Substitutions in a nanobody against a ribonuclease H-like domain

The nanobody covers a stretch of beta sheet rich in aromatic and aliphatic side chains, bordered by charged residues and a neighbouring loop. This surface belongs to the target, a ribonuclease H-like domain from an amniote. All structures and effects on binding described here are computed, not measured.

Target sequence: MYCSDAPKETLVTPPEKSPIQEGKYPIPEDAWYTDGSSKGNPSKWRAIAYHPSTETIWFDERDGQSSQWAELRAVWMVITKEPGDGILNICTDSWAMYQGLTLWIAQWATQEWTIHARPIWGKDMWLDIWNTVKHRTVCLYHVSGHQPLQSPGNDEADTLA

Starting nanobody: QVQLQESGGGLVQAGGSLRLSCTASGRTDSIFNMGWFRQAPGKDREFVAAIALVFGHTDNAGSVKGRFTISRDNAKNTVYLQMNSLKPEDTAVYYCAAIVLREETTLKEYDYWGQGTQVTVSS

In silico complex, binder last:
């Protein structure tokens, strides 16, 4: 499954739009799923990234963080830790994360990661993402957070166990 | 730290249906995945179905594909195994199992197990 072409650093003019593209349905079986969730008081936020076809699970959990941290951290883990140079398909259930990645990241880059002369929240992680996605094709999908995924009929499902 | 309680087993005629339930208690916030295994007398325990609780992804063993459906109710910390078109070869003790998130998490090693519930399918 391919999304649109990602911009390359060799462009003559700066891109006006994020190099991260909206993914085309159906969602590929090699997609990563990300989640940020709270686990109570003291507030403990958990970022989870899950790749069903390889059964890979990454997570990070921090006290004193926020839902915004957890959502960004989950995507950051996939983009910065997934090895290779092929197409990276990522699903998020956060509209804020979807818009940040597909729309706002390029504008933040041209504004040196500031809004109203103040650094954007999460600048270090956004910068890491930007530096990766300039050279790697990333396709992003917005999904429902509780949407069940079809498992019957998937040939790779028989390799579990 | 995590306790699993199965229910819903029993005796059913071939071709019938049965729904198993597994309710988790204790530190349920750490559970990533829950699943069902079964063991017939004299045989090794075998995988039946599993669900990733946060994301909803499911997996079924080939022998039950199309007949069994795993589902979840996260508000109740419960997973269900809907078993349709039951066959005598489905007769077994069915075990609920859970995988918790930890520093090194794998979907191949289940951390917690229930006591099991008997399913008997008569011809």
């Amino acid at each position: 499954m391919y999304c649109s072409d990602a911009p390359k650093e060799t462009l003559v003019t700066p891109p006006e739009k994020s190099p991260i593209q909206e993914g085309k349905y159906p969602i590929p079986e090699d997609a990563w799923y990300t989640d940020g969730s709270s686990k109570g008081n003291p507030s403990k936020w958990r970022a989870i990234a899950y790749h069903p076809s390889t059964e890979t699970i990454w997570f990070d959990e921090r006290d004193g963080q926020s839902s915004q941290w957890a959502e960004l951290r989950a995507v950051w883990m996939v983009i910065t830790k997934e090895p290779g140079d092929g197409i990276l398909n990522i699903c998020t259930d956060s509209w804020a994360m979807y818009q940040g990645l597909t729309l706002w990241i390029a504008q933040w880059a041209t504004q040196e990661w500031t809004i109203h002369a103040r650094p954007i929240w999460g600048k270090d992680m956004w910068l890491d993402i930007w530096n990766t996605v300039k050279h790697r094709t990333v396709c992003l999908y917005h999904v429902s957070g509780h949407q069940p995924l079809q498992s019957p009929g998937n040939d790779e499902a028989d390799t579990l166990a | 730290q995590v306790q699993l309680q199965e229910s819903g087993g029993g005796l059913v005629q071939a071709g019938g249906s049965l729904r198993l339930s597994c309710t988790a208690s204790g530190r349920t916030d750490s559970i990533f995945n829950m699943g069902w295994f079964r063991q017939a007398p004299g045989k090794d325990r075998e995988f039946v179905a599993a669900i990733a609780l946060v994301f909803g992804h499911t997996d079924n063993a080939g022998s039950v594909k199309g007949r069994f459906t795993i589902s979840r109710d996260n508000a109740k910390n419960t997973v269900y195994l809907q078993m349709n078109s039951l066959k005598p070869e489905d007769t077994a003790v069915y075990y609920c199992a859970a995988i918790v998130l930890r520093e090194e998490t794998t979907l191949k090693e289940y951390d917690y197990w229930g006591q099991g519930t008997q399913v008997t399918v008569s011809s």

Numbering runs sequentially along each chain and follows no antibody scheme. At the start, the binder's CDR2 sets Phe55 against target Tyr33, Thr34, Asp35, Ile48 and Tyr50, with binder His57 alongside. Phe32 of CDR1 meets target Tyr50 and Ile57, and Leu101 of CDR3 meets target Arg46, Ile48 and Phe59. Each mutant is made from and compared with the parent sequence, meaning the best design so far.

What do T58Y in CDR2 and E104G in CDR3 do?

Result: Predicted affinity is much higher, and this mutant becomes the parent sequence. Thr58 only grazes the target loop, whereas Tyr58 lies along target Pro148, Leu149 and Gln150, with main-chain hydrogen bonds to Leu149 and Ser151. The binder shifts, and its Gly56 also bonds to the backbone of target Leu149. Position 104 has no steady contact before or after, so the loop pairing is the likelier cause, though neither substitution is tested alone.

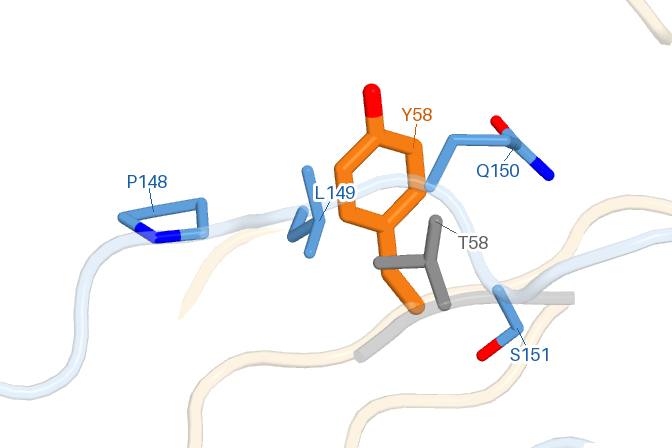
T58Y beside target Pro148, Leu149, Gln150 and Ser151, with the old side chain gray, the new one orange and target residues blue. Each close-up shows one of several predicted models, with close polar atoms joined by dashes; the discussion ignores those that don't recur across predictions.

How does a mutant with F32W in CDR1 and H57L and D59G in CDR2 fare?

Result: It is a far poorer predicted binder. Trp32 keeps the partners of Phe32, while Leu57 trades target Pro52 for Gln147. Gly59 removes a negative charge near target Asp155, but the binder moves, losing the bond from its Gly56 to target Leu149 and a salt bridge from its Asp29 to target Arg46. These losses may outweigh any relief of repulsion.

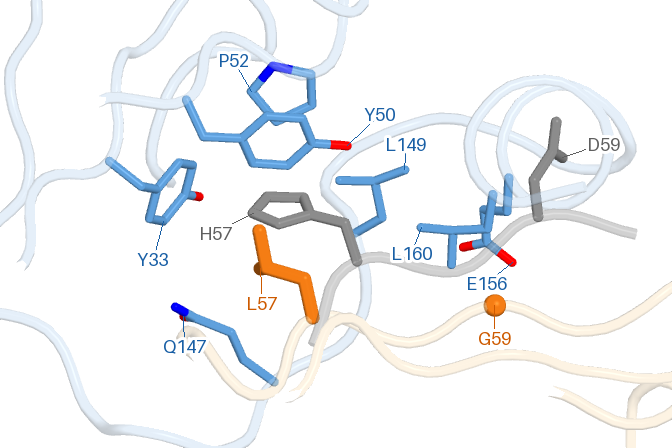
H57L and D59G with target Tyr33, Tyr50, Pro52, Gln147, Leu149, Glu156 and Leu160.

What follows from F55Y in CDR2 together with L101T in CDR3?

Result: Predicted affinity is much lower. Tyr55 hydrogen-bonds to the backbone of target Thr34 and Asp93 but gives up the contacts Phe55 has with Ile48 and Tyr50. The smaller Thr101 retains target Phe59 and loses Arg46 and Ile48. The new polar bonds apparently cannot repay the lost hydrophobic packing.

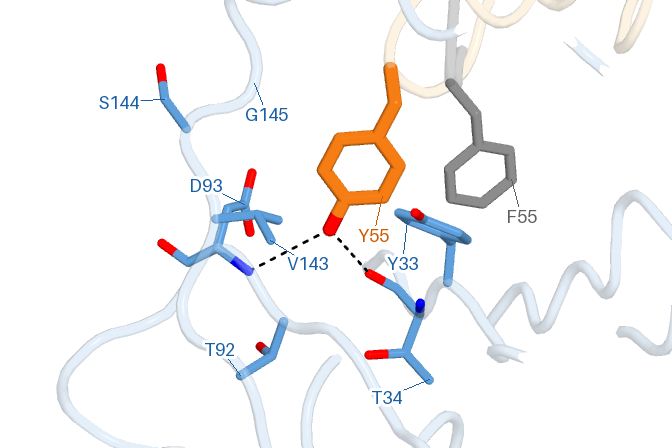
F55Y among target Tyr33, Thr34, Asp93, Val143 and Gly145.

How do A52D and H57F in CDR2, with T106I in CDR3, affect the prediction?

Result: The mutant is a better predicted binder, and all three substitutions are carried forward. Phe57 occupies the same niche as histidine, among target Tyr33, Tyr50, Pro52 and Leu149, and its nonpolar ring plausibly suits these neighbours better. Asp52, like alanine, only brushes target Tyr50, and position 106 still has no steady partner. Elsewhere, binder Val54 gains contact with target Ile48, and binder Leu101 with target Ile57.

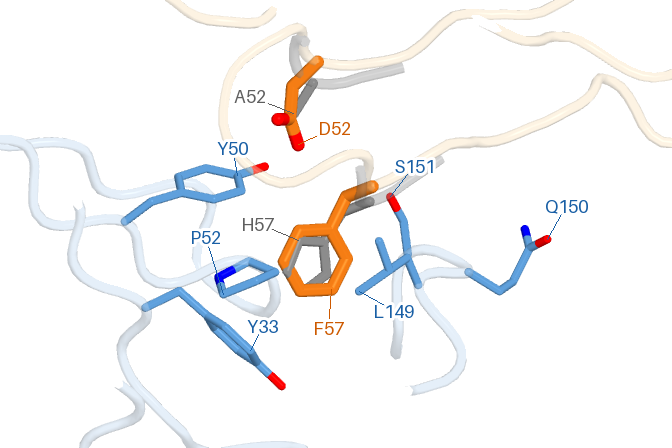
H57F and A52D near target Tyr33, Tyr50, Pro52 and Leu149.

What happens when F57H in CDR2 accompanies R102S and L107Y in CDR3?

Result: This gives much lower predicted affinity. In a shifted pose, His57 holds only target Pro52, losing Tyr33, Tyr50 and Leu149. Binder positions 102 and 107 have little or no contact in either design, which points to the loss of phenylalanine as the main cost.

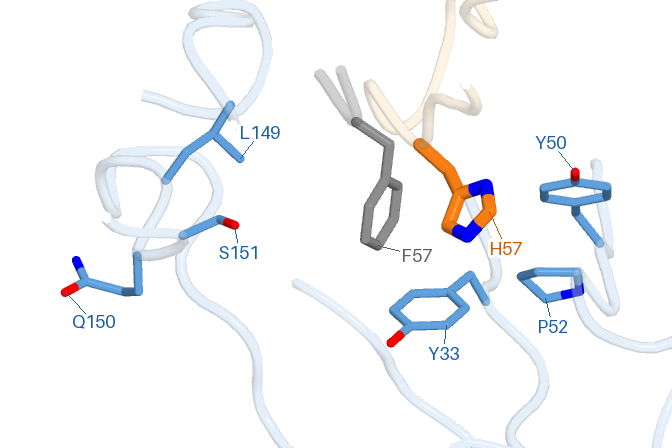
F57H with target Tyr33, Tyr50, Pro52 and Leu149.

What is the effect of pairing F32L in CDR1 with Y58F in CDR2?

Result: Predicted affinity is lower. Leu32 still reaches target Ile57 but no longer Tyr50. Phe58 preserves the main-chain pairing with the target loop, yet lacks the hydrogen bond that tyrosine makes to target Gln150. Either loss could be responsible.

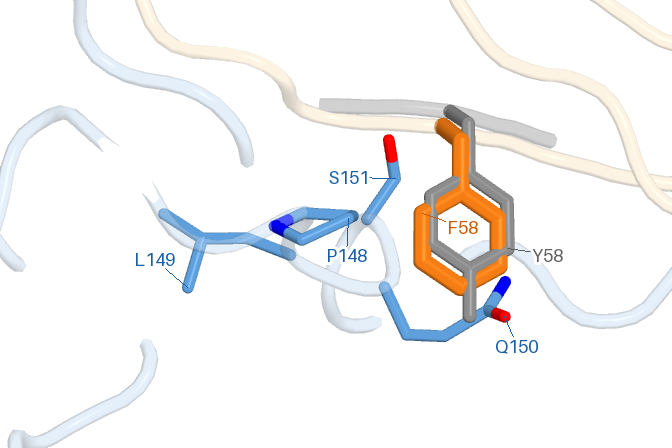
Y58F beside target Pro148, Leu149, Gln150 and Ser151.

How does the design respond to S30T in CDR1 plus L101R and Y110F in CDR3?

Result: It becomes a much poorer predicted binder. Leu101 spans target Arg46, Ile48, Ile57 and Phe59, whereas Arg101 meets only Arg46, bringing positive charges together as the pose changes. Repulsion and lost packing are the likely explanation, since binder position 30 gives up only a glancing contact and position 110 has no steady one.

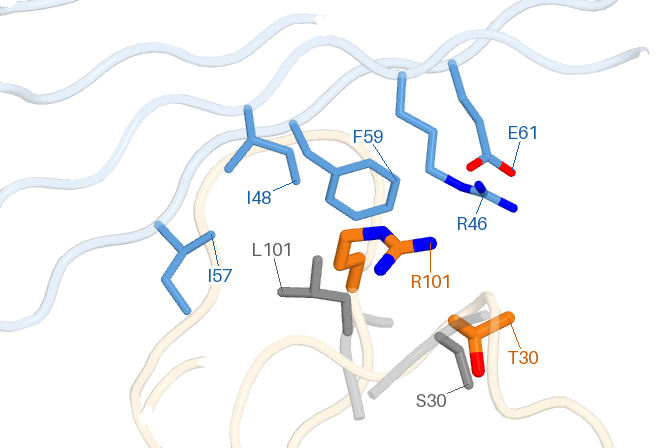
L101R and S30T with target Arg46, Ile48, Ile57, Phe59 and Glu61.

What comes of V54F, F55L and Y58R, all in CDR2?

Result: Predicted affinity is far lower. In the parent sequence, Val54 rests on target Asp35 and Ile48, Phe55 covers the sheet beside it, and Tyr58 holds the target loop. The mutant cannot be placed reliably on the target, so contacts cannot show which substitution matters most.

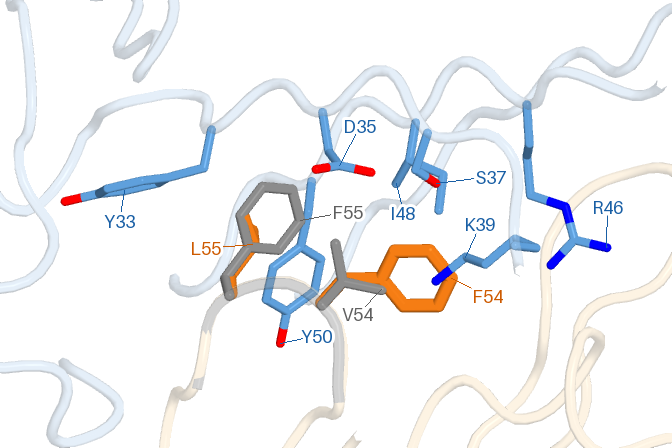
F55L and V54F, laid onto the parent's pose, near target Tyr33, Asp35, Arg46, Ile48 and Tyr50.

Where do R102K, E103R and T105L, all in CDR3, leave the design?

Result: Predicted affinity is higher, making this mutant the parent sequence. Glu103 only skims target Phe59, but Arg103 forms a salt bridge with target Asp60 and lies against Glu61, despite the nearby Arg62. Leu105 reaches target Trp58, where threonine has no steady partner, and position 102 stays marginal. The pose adjusts so that binder Gly104 hydrogen-bonds to target Phe59, backbone to backbone. Charge matching and added packing may together settle CDR3 along this strand.

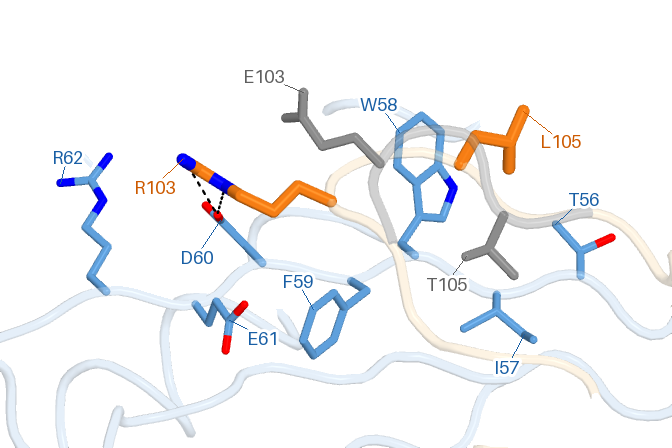
E103R and T105L, with the old binder laid onto the new pose, beside target Trp58, Phe59, Asp60, Glu61 and Arg62.

What do D52L and F55K in CDR2 do alongside R103Y in CDR3?

Result: They yield a far poorer predicted binder. No dependable pose emerges, so any explanation rests on the parent's contacts. Lysine would put a charge where binder Phe55 meets target Tyr33, Ile48 and Tyr50, and Tyr103 could not keep the salt bridge to target Asp60. Binder Asp52 has little contact to lose.

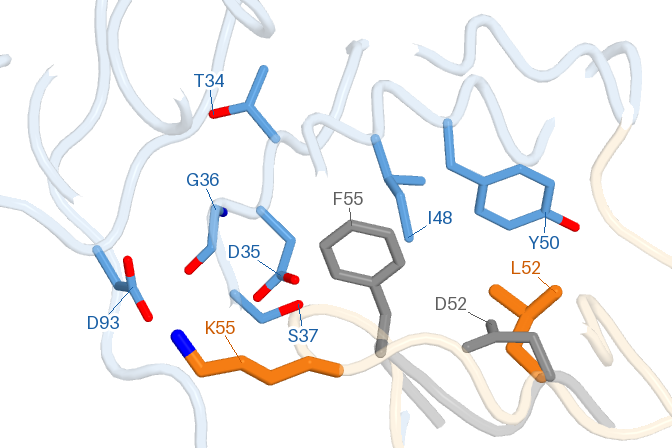
F55K and D52L, laid onto the parent's pose, near target Thr34, Asp35, Ile48, Tyr50 and Asp93.

How does a mutant carrying G104R and I106N in CDR3 compare?

Result: Its predicted affinity is lower. In the parent sequence, Gly104 and Ile106 make main-chain hydrogen bonds to target Phe59 and Ile57 respectively, and Ile106 also leans on Ile57. Neither replacement keeps a steady contact, and binder Arg103 loses its salt bridge. The strand pairing may need glycine's flexibility, isoleucine's nonpolar bulk or both.

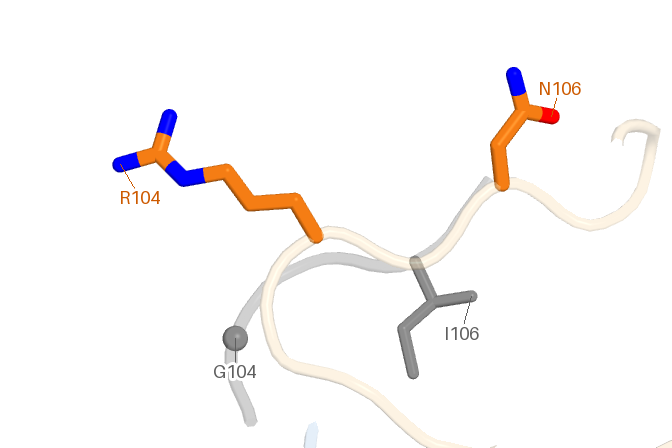
I106N and G104R, with the old binder laid onto the new pose and no target residue near enough to draw.

What is predicted for F57S in CDR2 with L101M and R103G in CDR3?

Result: The mutant is a much poorer predicted binder. Its placement is too uncertain for new contacts to be read. Serine is probably too small to fill the niche of binder Phe57, and glycine has no side chain to pair with target Asp60. Whether Met101 keeps leucine's contact with target Phe59 is unknown.

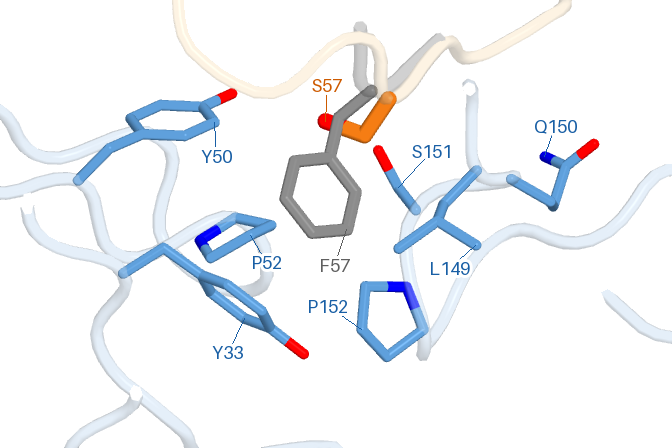
F57S, laid onto the parent's pose, among target Tyr33, Tyr50, Pro52, Leu149, Ser151 and Pro152.

What changes with F32S in CDR1 and Y58F and D59E in CDR2?

Result: Predicted affinity ends up much lower. Phe32 covers target Ile48, Tyr50 and Ile57, while Ser32 scarcely reaches Ile57. As the binder shifts, Phe58 loses tyrosine's hold on target Gln150 and Ser151, and Glu59, like aspartate, leaves a negative charge near target Glu55. Loosening both the sheet and loop contacts probably explains the drop.

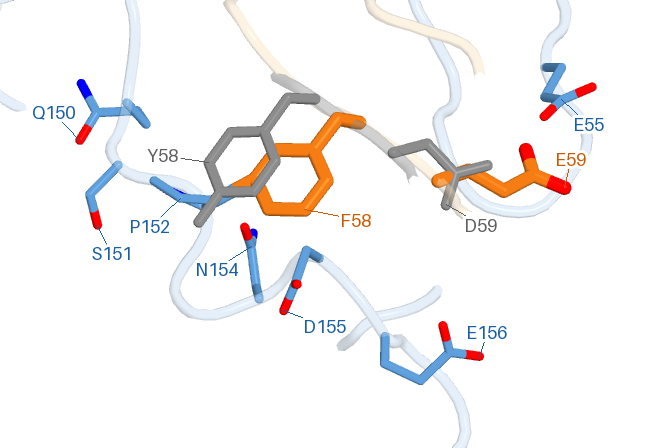
Y58F and D59E with target Glu55, Gln150, Ser151 and Pro152.

How do F57L in CDR2 and L101F and R103P in CDR3 work out?

Result: This is a far poorer predicted binder. Leu57 keeps much of the niche but loses target Ser151 and Pro152. Pro103 forfeits the salt bridge to target Asp60, and the bond from binder Gly104 to target Phe59 disappears, perhaps because proline constrains the backbone. Phe101 adds contacts with target Arg46, Ile48 and Ile57, which apparently do not compensate.

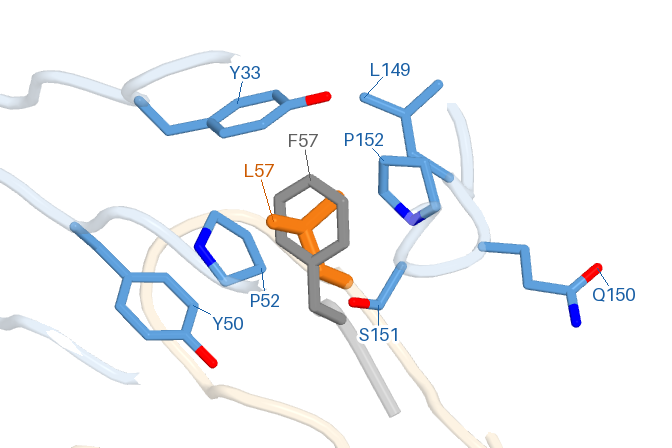
F57L among target Tyr33, Tyr50, Pro52, Leu149, Ser151 and Pro152.

What happens with D52N, F55D and G56Y, all in CDR2?

Result: Predicted affinity is much lower. Asp55 leaves the site of Phe55, which includes the like-charged target Asp35, and instead bonds through its backbone to target Leu149. Where Gly56 hardly meets the target, Tyr56 takes over target Tyr33, Tyr50 and Pro52 from binder Phe57. Binder position 52 remains peripheral. In the shifted pose, the new ring seems merely to displace an existing one, leaving the loss of Phe55 unrepaid.

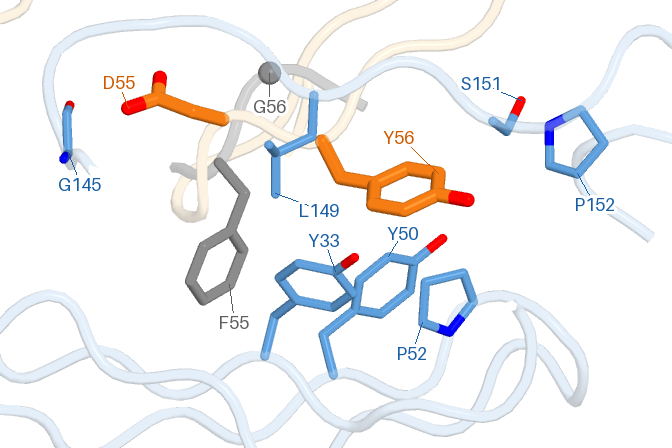
F55D and G56Y with target Tyr33, Tyr50, Pro52, Leu149 and Ser151.

The best design overall carries A52D, H57F, T58Y, R102K, E103R, E104G, T105L and T106I. Its predicted affinity is much higher than that of the starting nanobody, and its interface is modelled with confidence.

Final sequence: QVQLQESGGGLVQAGGSLRLSCTASGRTDSIFNMGWFRQAPGKDREFVAAIDLVFGFYDNAGSVKGRFTISRDNAKNTVYLQMNSLKPEDTAVYYCAAIVLKRGLILKEYDYWGQGTQVTVSS

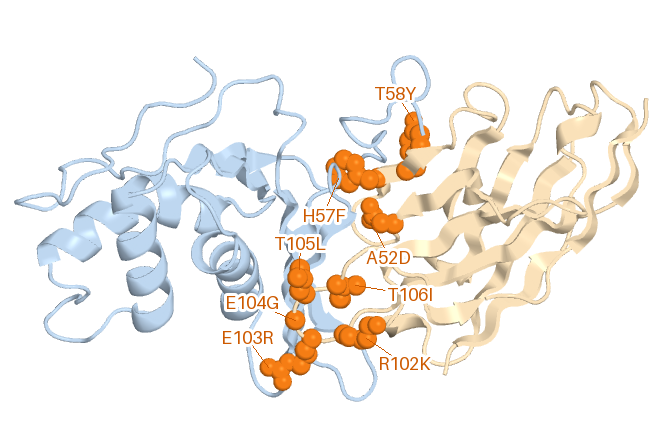
The final complex, with the target pale blue, the binder pale orange and side chains that differ from the start as orange spheres.

Because the substitutions come in groups, preferences at single positions are inferences. The predictions favor an aromatic core on the binder: Phe55 over target Tyr33, Ile48 and Tyr50, Phe57 between the sheet and the Leu149 loop, and Phe32 against target Tyr50 and Ile57. Beside this core they favor Tyr58, whose backbone pairs with target Ser151.

In CDR3, the predictions favor leucine at 101 against target Phe59, arginine at 103 facing target Asp60, glycine at 104 for main-chain pairing, and hydrophobic residues at 105 and 106 along target Trp58 and Ile57. They disfavor replacing binder Phe55, even with tyrosine, and putting smaller or more polar side chains at binder positions 32 and 57. They also weigh against a positive charge next to target Arg46, and against substitutions that pull CDR3 away from the target strand.